Substitutions in a minibinder against D-aminoacyl-tRNA deacylase

Our target was D-aminoacyl-tRNA deacylase, the enzyme that removes D-amino acids from mischarged tRNAs.

The target sequence: MIALLQRVNFADITVDGSCIASMKNGVLAFIAFEKGDTAEKSRRMLDRILKYRIFSDSEGKMNLNVNEAGGNLMLVSQFTLAADTDRGNRPSFDPAMPPQEARQMYDELVAYARSVKPGVQTGEFAADMKIRLENDGPVTISLHI

The starting binder, of 78 residues: GSNFLIPKNPEKFIEIMRQAMQKARRMAEARGIDLKGKEYVIIYSPEKNALIAIVEVNGEKLRLEVFNAEELAKLEAQ

Modelled complex:
């Protein structure tokens, strides 16, 4: 399972001309499921995302997690993170969880996320999402579990 | 500046980090470490202006400099 995290001043998602998700400052998390990923691993990933210390405290040190900083969380499904290009120029998605299974895993992850952090914003699985964001510094983290 | 800049376009960011994960696997493999099924993280180090993979092997943390500043600049220019 893969997650890419960005600290943002804002993010929003538009699908077919309609805004479906919007948040001010927080964490934007791109999520990909791989074959063999479990719901337990998915919940463990969410817990790690929420605990990662990427926000500055009053002394300017990155000692705060998103909840301690009063920030928001937006989850976006991004299956291309599981792409493999070691075998040629064209990406292979063989490591990626099949779409029907990944949709179920994503829905369960969102439900869990909302149970532990109210107000979590989400994209639409497999939609043509137009994402707008303002990055808040060069803080980026890739988590692979 | 000289620091890694995260693009506003999330597709570019995703591609750079995907390539970083693949290179981390190759670098670990060269050391006899198979990262398939292992937990690891890739972070941006502002101090080194580099992407660093951190992998736990036999209770030790291995730090791999996956992309330095020059390599990051080339990836961003593509």
């Amino acid at each position: 399972m893969i997650a890419l995290l960005q600290r943002v001043n804002f993010a929003d998602i538009t699908v077919d001309g309609s805004c479906i998700a919007s948040m001010k400052n927080g964490v934007l998390a791109f999520i990909a499921f791989e074959k063999g990923d479990t719901a337990e691993k998915s919940r463990r990933m969410l817990d790690r995302i929420l605990k990662y210390r990427i926000f500055s405290d009053s002394e300017g040190k990155m000692n705060l997690n998103v909840n301690e900083a009063g920030g928001n969380l937006m989850l976006v499904s991004q299956f291309t993170l599981a792409a493999d290009t070691d075998r040629g120029n064209r990406p292979s998605f063989d490591p990626a969880m099949p779409p029907q299974e990944a949709r179920q895993m994503y829905d369960e992850l969102v439900a869990y996320a909302r149970s532990v952090k109210p107000g979590v914003q989400t994209g639409e699985f497999a939609a043509d999402m137009k994402i707008r964001l303002e990055n808040d510094g060069p803080v980026t983290i890739s988590l692979h579990i | 500046g000289s620091n890694f800049l995260i693009p506003k376009n999330p597709e570019k960011f995703i591609e750079i980090m995907r390539q970083a994960m693949q290179k981390a696997r190759r670098m670990a493999e060269a050391r006899g470490i198979d990262l398939k099924g292992k937990e690891y993280v890739i972070i941006y180090s502002p101090e080194k202006n580099a992407l660093i993979a951190i992998v736990e092997v036999n209770g030790e943390k291995l730090r791999l400099e996956v992309f330095n500043a020059e390599e990051l600049a080339k990836l961003e220019a593509q």

The site included a largely hydrophobic patch around the target's L4, F30 and L81, a neighbouring loop at A83 to D86, and a strand running from T140 to I145, with R44 and R48 near its end. The binder laid its first helix over the patch and paired its first strand with the target's. All structures and effects described here came from computation, not experiment. Each variant was made from the best design so far, the incumbent, and compared with it.

Variant 1. Applied to the starting design, V41→I was predicted to be binding-neutral. In the binder's first strand, valine had rested against the target's L143, whereas isoleucine met V139 and I141 in a shifted pose. Binder F4 and L5 gained hydrogen bonds to target N135, while binder F13 lost target L4 and T140. Gains and losses apparently cancelled, and valine stayed.

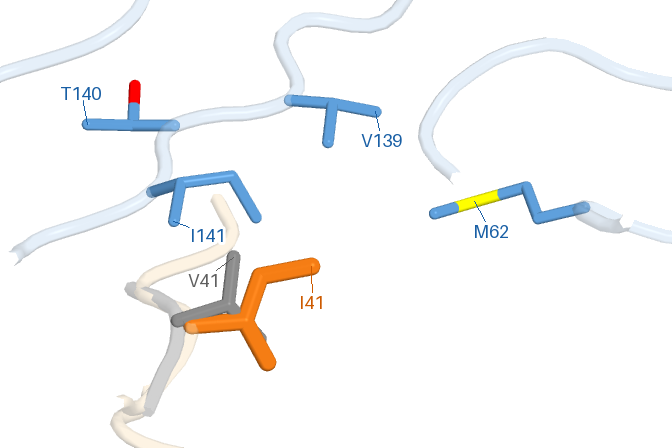
V41→I near target V139, T140 and I141, with the old binder laid onto the new pose; in close-ups the old side chain is gray, the new one orange and target residues blue. Dashes in these pictures mark polar contacts in a single prediction; the text goes by what most predictions agree on, which may be fewer bonds.

Variant 2. Predicted affinity after I14→R was sharply reduced. From the binder's first helix, isoleucine had nestled among the target's L4, F30, Q78 and L81; with arginine, no reliable binding mode emerged. A long, charged side chain was probably too costly to bury in that mostly nonpolar pocket.

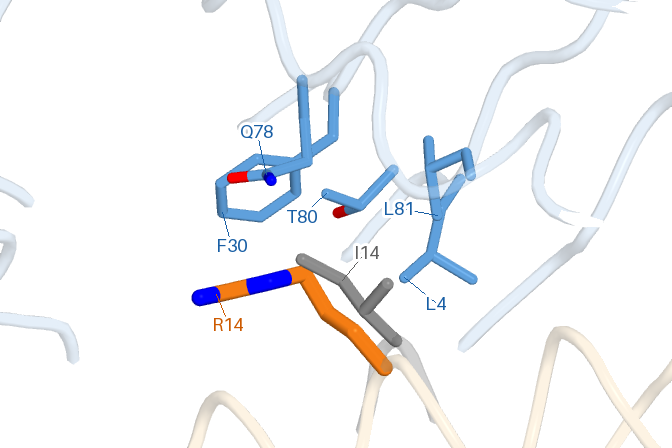
I14→R with target L4, F30, Q78, T80 and L81.

Variant 3. Carrying F13→Y, R26→A and Y40→M, the binder was severely impaired in predicted binding. It could not be placed with confidence. Its F13 had covered target L4, Q6 and T140, its R26 had formed a salt bridge with target D86, and its Y40 had lain against target H144. An added hydroxyl, a lost charge or a lost ring could each have hurt, and we could not separate them.

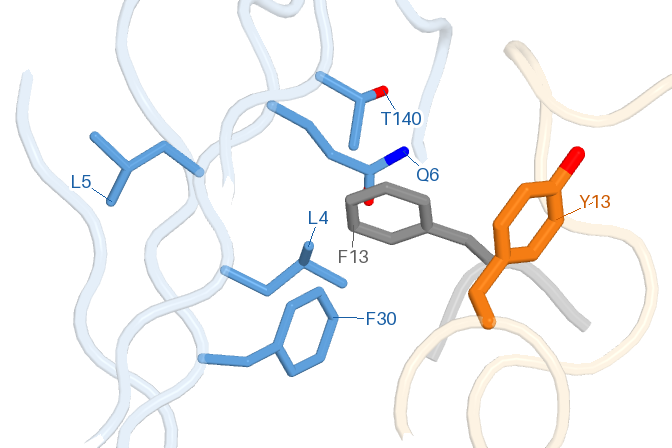
F13→Y with target L4, L5, Q6, F30 and T140.

Variant 4. Introducing R18→K, K38→P and V41→I greatly decreased predicted affinity. No dependable pose remained. The binder's R18 had touched target A83 and hydrogen-bonded to T85, an arrangement the shorter lysine might not reproduce, and proline might have constrained the loop leading into the binder's first strand. Since V41→I was neutral alone, suspicion fell on the other substitutions or the combination.

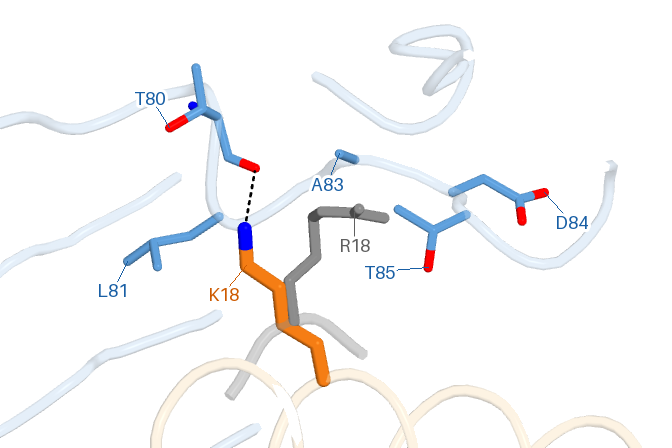
R18→K with target T80, L81, A83, D84 and T85.

Variant 5. Applied to the incumbent, K38→Y favored predicted binding. The local contacts did not explain why, since both side chains, in a binder loop, only grazed the target's H144. Elsewhere, binder P10 reached target I131 and binder M21 reached L81 and H144, while binder R18 stopped packing against T85. Perhaps the helix seated better. This variant became the incumbent.

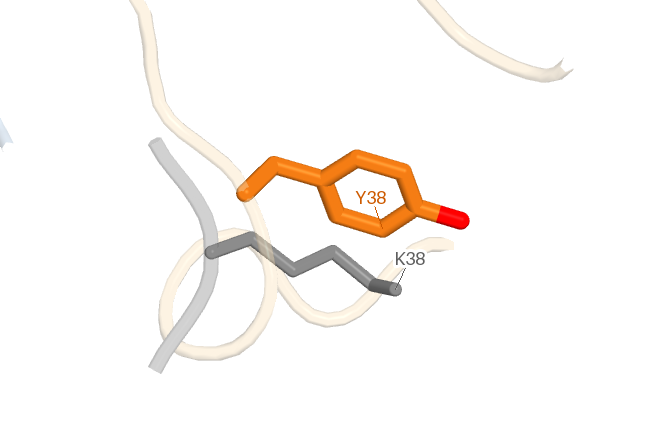
K38→Y, with no target residue close enough to be drawn.

Variant 6. Predicted affinity after M21→Q and Q78→N was essentially unchanged. In the binder's helix, glutamine kept methionine's contacts with target I2 and H144, and exchanged packing on L81 for a hydrogen bond to its backbone. That bond may have paid for the added polarity. The binder's last residue, 78, stayed clear of the target in either form. Neither substitution was kept.

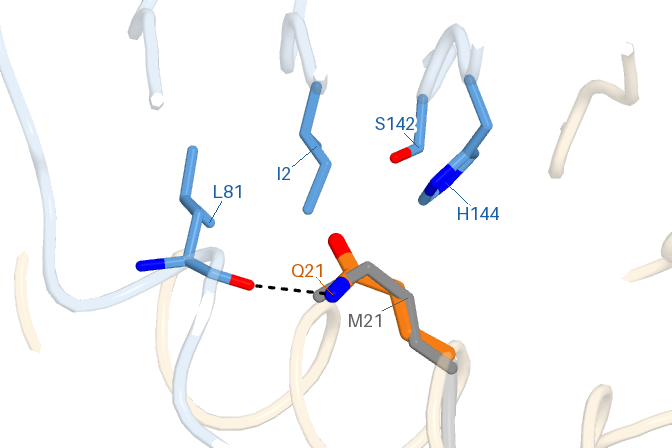
M21→Q with target I2, L81, S142 and H144.

Variant 7. Carrying P10→G, the binder was impaired in predicted binding. Proline, early in the binder's first helix, had leaned on the target's I131, and glycine made no lasting contact. Removing the side chain probably cost nonpolar packing and may have loosened the helix. A new contact between binder Q22 and target D84 did not make up the difference.

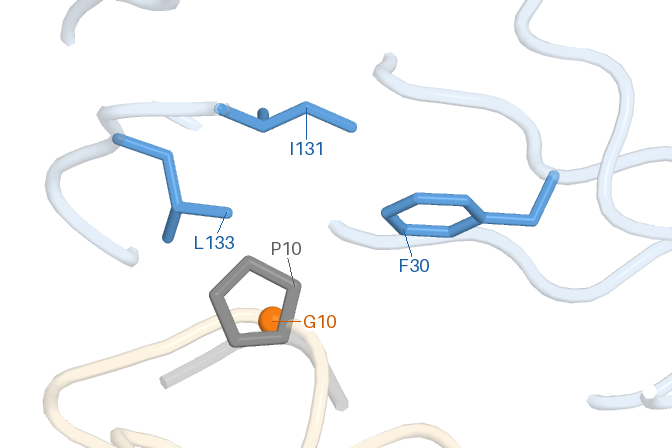
P10→G with target F30, I131 and L133.

Variant 8. Introducing I14→Y and E39→Q strongly decreased predicted affinity. The complex had no trustworthy arrangement. Tyrosine may have been too bulky and polar for the space binder I14 filled among target F30, Q78 and L81. Meanwhile, glutamine removed the charge with which binder E39 had bridged target R44 and R48. Either change could have sufficed.

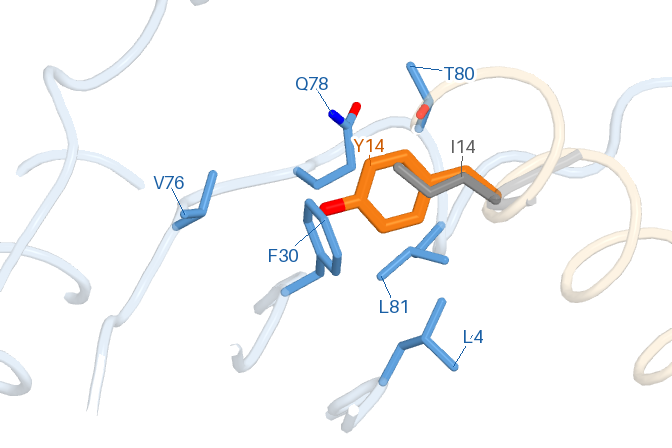
I14→Y with target L4, F30, V76, Q78, T80 and L81, the variant laid onto the earlier design's pose.

Variant 9. Applied to the incumbent, P10→T was computed to be binding-neutral. Threonine met the target's F30 where proline had met I131, and binder P46 picked up target P138. Set beside glycine, this suggested that position 10 benefited from a small side chain able to pack, though not necessarily from a ring. Proline stayed.

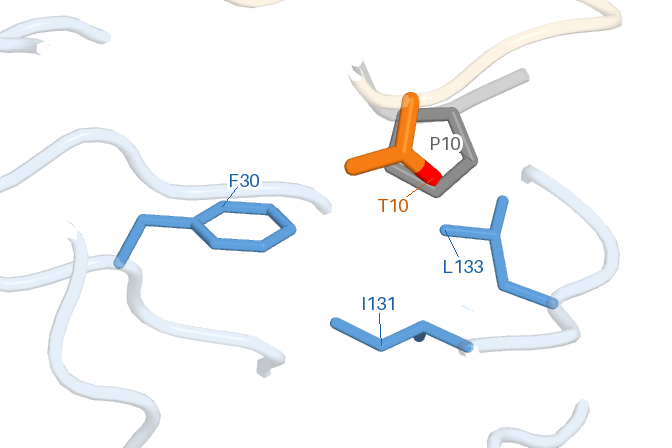
P10→T with target F30, I131 and L133.

Variant 10. Predicted affinity after F4→R, E15→S and Y40→F was about the same. The binder's F4 had only brushed target P138, and neither arginine there nor either residue at position 15 engaged the target steadily. Phenylalanine at 40 lost tyrosine's extra hydrogen bond to target H144 but kept the packing and backbone pairing, so the hydroxyl looked dispensable. The incumbent stood.

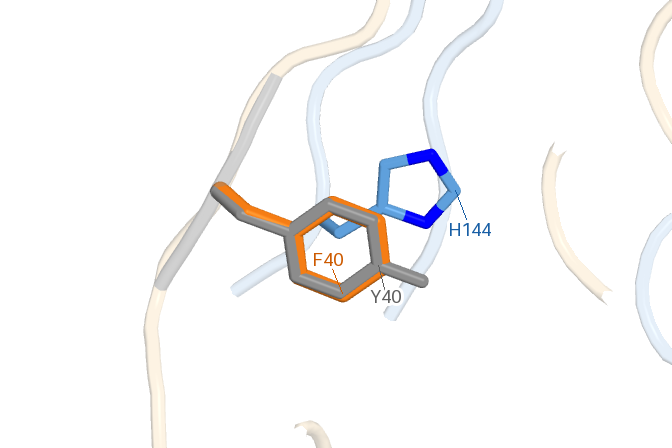
Y40→F with target H144.

Variant 11. Carrying F4→V, R18→H and I42→L, the binder was heavily impaired in predicted binding. The contacts offered little explanation. Histidine at 18 touched target L81, A83 and T85 and hydrogen-bonded to the A83 backbone, leucine at 42 preserved the pairing with target S142, and valine at 4 gave up only a marginal contact. Binder M21 lost target L81, but that had also happened harmlessly in variant 10.

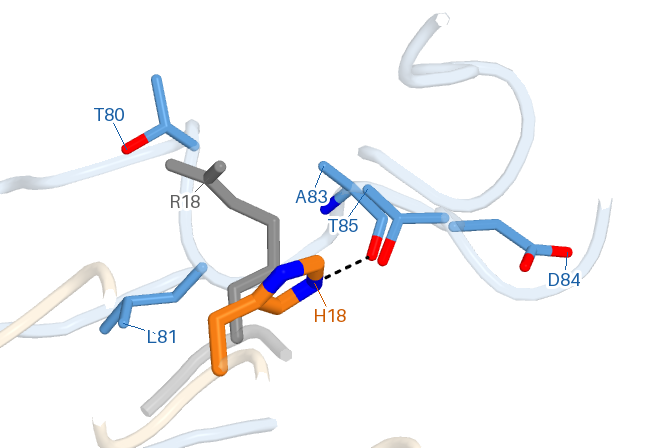
R18→H with target T80, L81, A83, D84 and T85.

Variant 12. Introducing I43→S left predicted affinity roughly unchanged. Isoleucine, in the binder's first strand, had rested on the target's I141, while serine only skimmed T140 and I141. That side-chain packing seemed to contribute little, perhaps because backbone hydrogen bonds held the strands together. Isoleucine was retained.

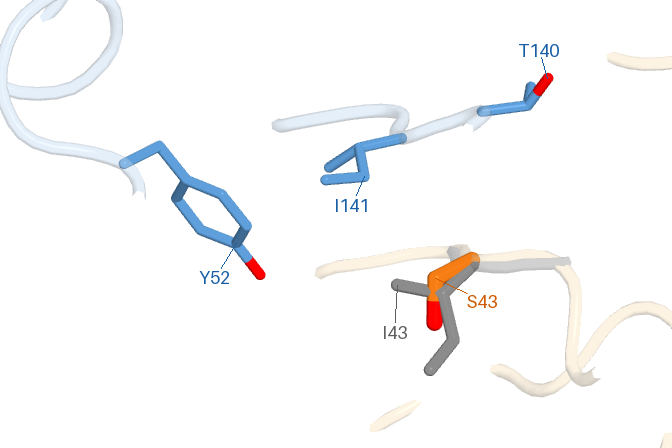
I43→S with target Y52, T140 and I141.

Variant 13. Applied together, P10→E, Q22→R and E39→D strongly disfavored predicted binding. No convincing pose was found. Glutamate put a charge where the binder had touched target I131, and arginine added bulk near the target's A83 to T85. Aspartate kept the negative charge at 39, but may have been too short to reach target R44 and R48. None could be singled out.

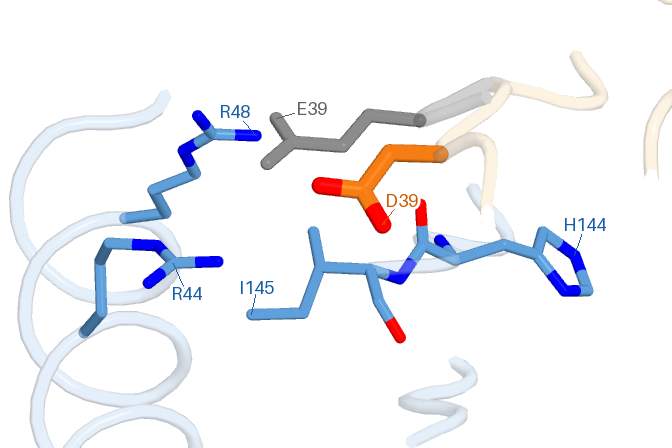
E39→D with target R44, R48, H144 and I145, the variant laid onto the earlier design's pose.

Variant 14. Predicted affinity after E15→M, Q22→D and Q78→E was reduced. Binder positions 15 and 78 made no sustained contact before or after. At 22, glutamine had sat lightly against the target loop; aspartate hydrogen-bonded to its T85 but brought negative charge close to D84 and D86. Repulsion was the likeliest cause, although this substitution was not tested alone.

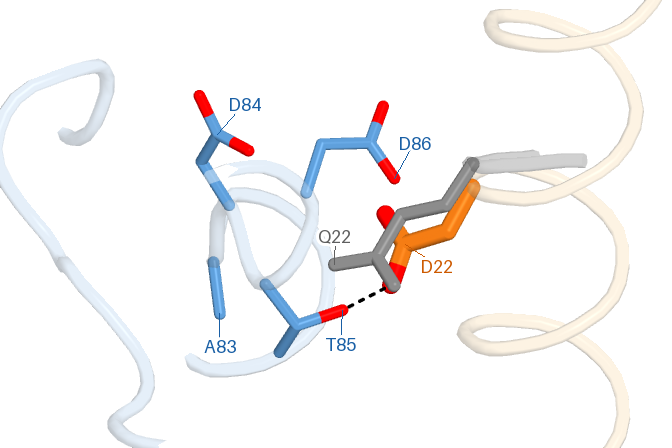
Q22→D with target A83, D84, T85 and D86.

Variant 15. Carrying K36→Y, Y40→W and E60→K, the binder was improved in predicted binding. In a binder loop, K36 had made no steady contact, but tyrosine hydrogen-bonded to target D84 and packed against D84, R87 and P95. Tryptophan at 40 kept the backbone pairing and packing with target H144, while position 60 stayed away from the target. Binder P10 also gained target L133. The new tyrosine contacts were a plausible source of the benefit, though unproven, and all three substitutions entered the incumbent.

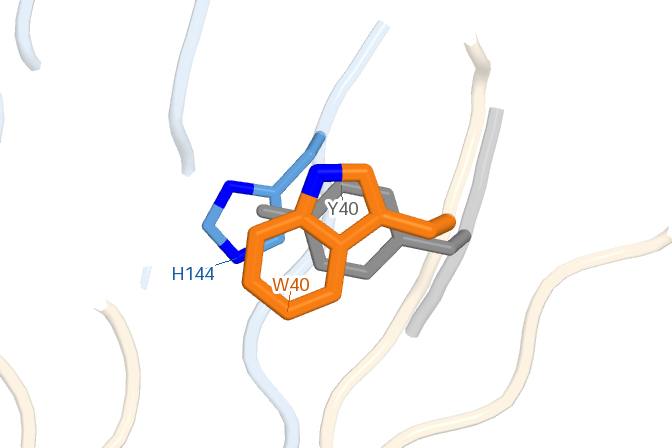
Y40→W with target H144.

Variant 16. Introducing E39→Q by itself drastically decreased predicted affinity. Glutamate, just before the binder's first strand, had formed salt bridges with target R44 and R48 and lain against I145. Glutamine is nearly the same size but uncharged, and with it the pose became unreliable. This pointed to the charge as an anchor, and meant variant 8 could not be blamed on its tyrosine with any certainty.

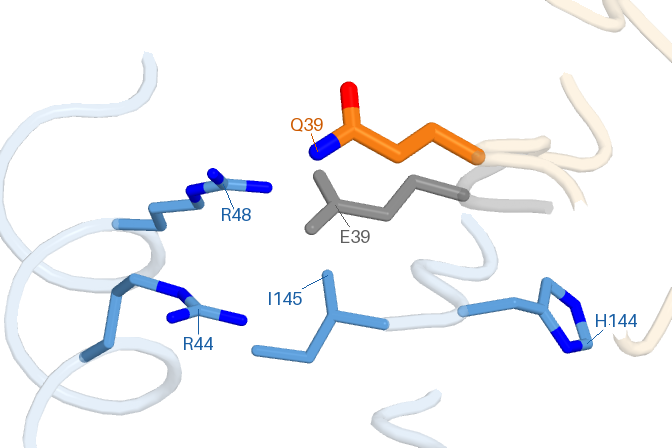
E39→Q with target R44, R48, H144 and I145, the variant laid onto the earlier design's pose.

Variant 17. Applied to the incumbent, F13→M and M21→I favored predicted binding. Methionine at 13 kept contact with target L4, Q6 and F30 while releasing T140, and isoleucine at 21 still met target I2 and H144. Between them, binder M17 left target T140 and gained L81 and S142, and binder R18 gained T80. The reshaped nonpolar face may have let the helix settle more snugly. The pair shared the credit, and both were carried forward.

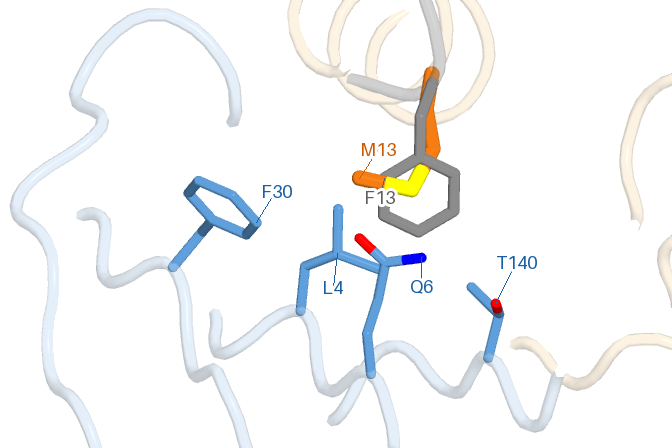
F13→M with target L4, Q6, F30 and T140.

Variant 18. Predicted affinity after P10→T, S45→D and I54→E was effectively unchanged. Threonine again found the target's F30, this time replacing proline's contact with L133. Binder positions 45 and 54, in the first and second strands, made no persistent contact in either form, which may be why the new charges were tolerated. The incumbent stood.

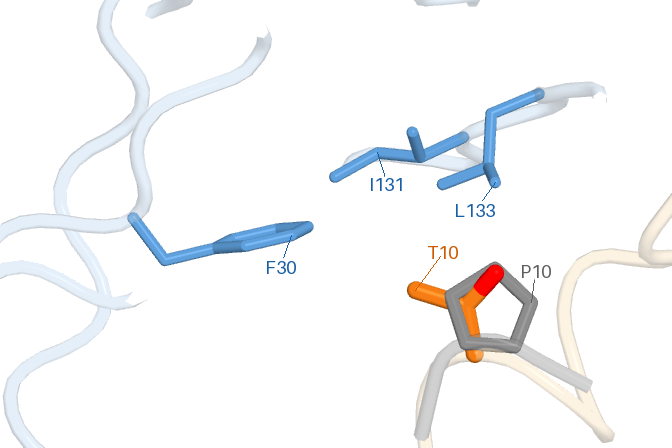
P10→T with target F30, I131 and L133.

The best design overall was variant 17, which carried F13→M, M21→I, K36→Y, K38→Y, Y40→W and E60→K. Its modelled interface was confident, and its predicted binding was far better than that of the start.

Its sequence: GSNFLIPKNPEKMIEIMRQAIQKARRMAEARGIDLYGYEWVIIYSPEKNALIAIVEVNGKKLRLEVFNAEELAKLEAQ

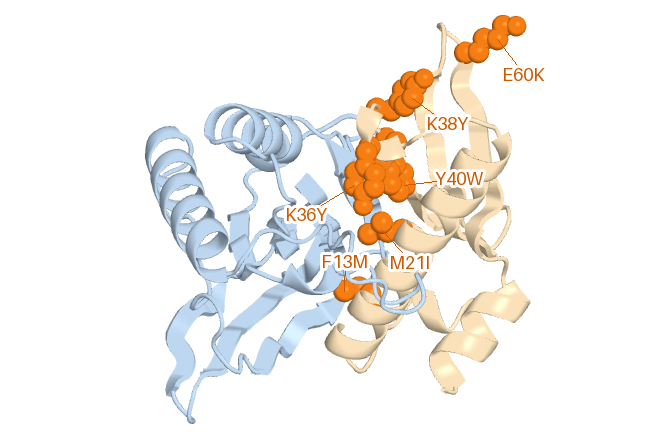
The whole final complex, with the target pale blue, the binder pale orange and side chains that differ from the start as orange spheres.

What, then, did this target want? The predictions favored a helix with a nonpolar face, binder M13, I14, M17 and I21, over the target's I2, L4, F30 and L81, with proline or threonine at binder position 10. They favored a strand whose backbone paired with target T140, S142 and H144 through binder residues 44, 42 and 40, with an aromatic ring at 40; the side chain at 43 mattered less. In the preceding binder loop, they favored tyrosine at 38, and the best design also had Y36 against target P95.

The clearest charge preference was for glutamate at binder position 39, facing target R44 and R48. The best design also paired binder R25 and R26 with target E34 and D86, and hydrogen-bonded binder R18 to target T85, though these positions were never tested singly. The predictions argued against neutralizing E39, burying a charge at 14 or stripping position 10 to glycine. More tentatively, they argued against replacing R18, or placing an acid at 22 beside the target's D84 and D86.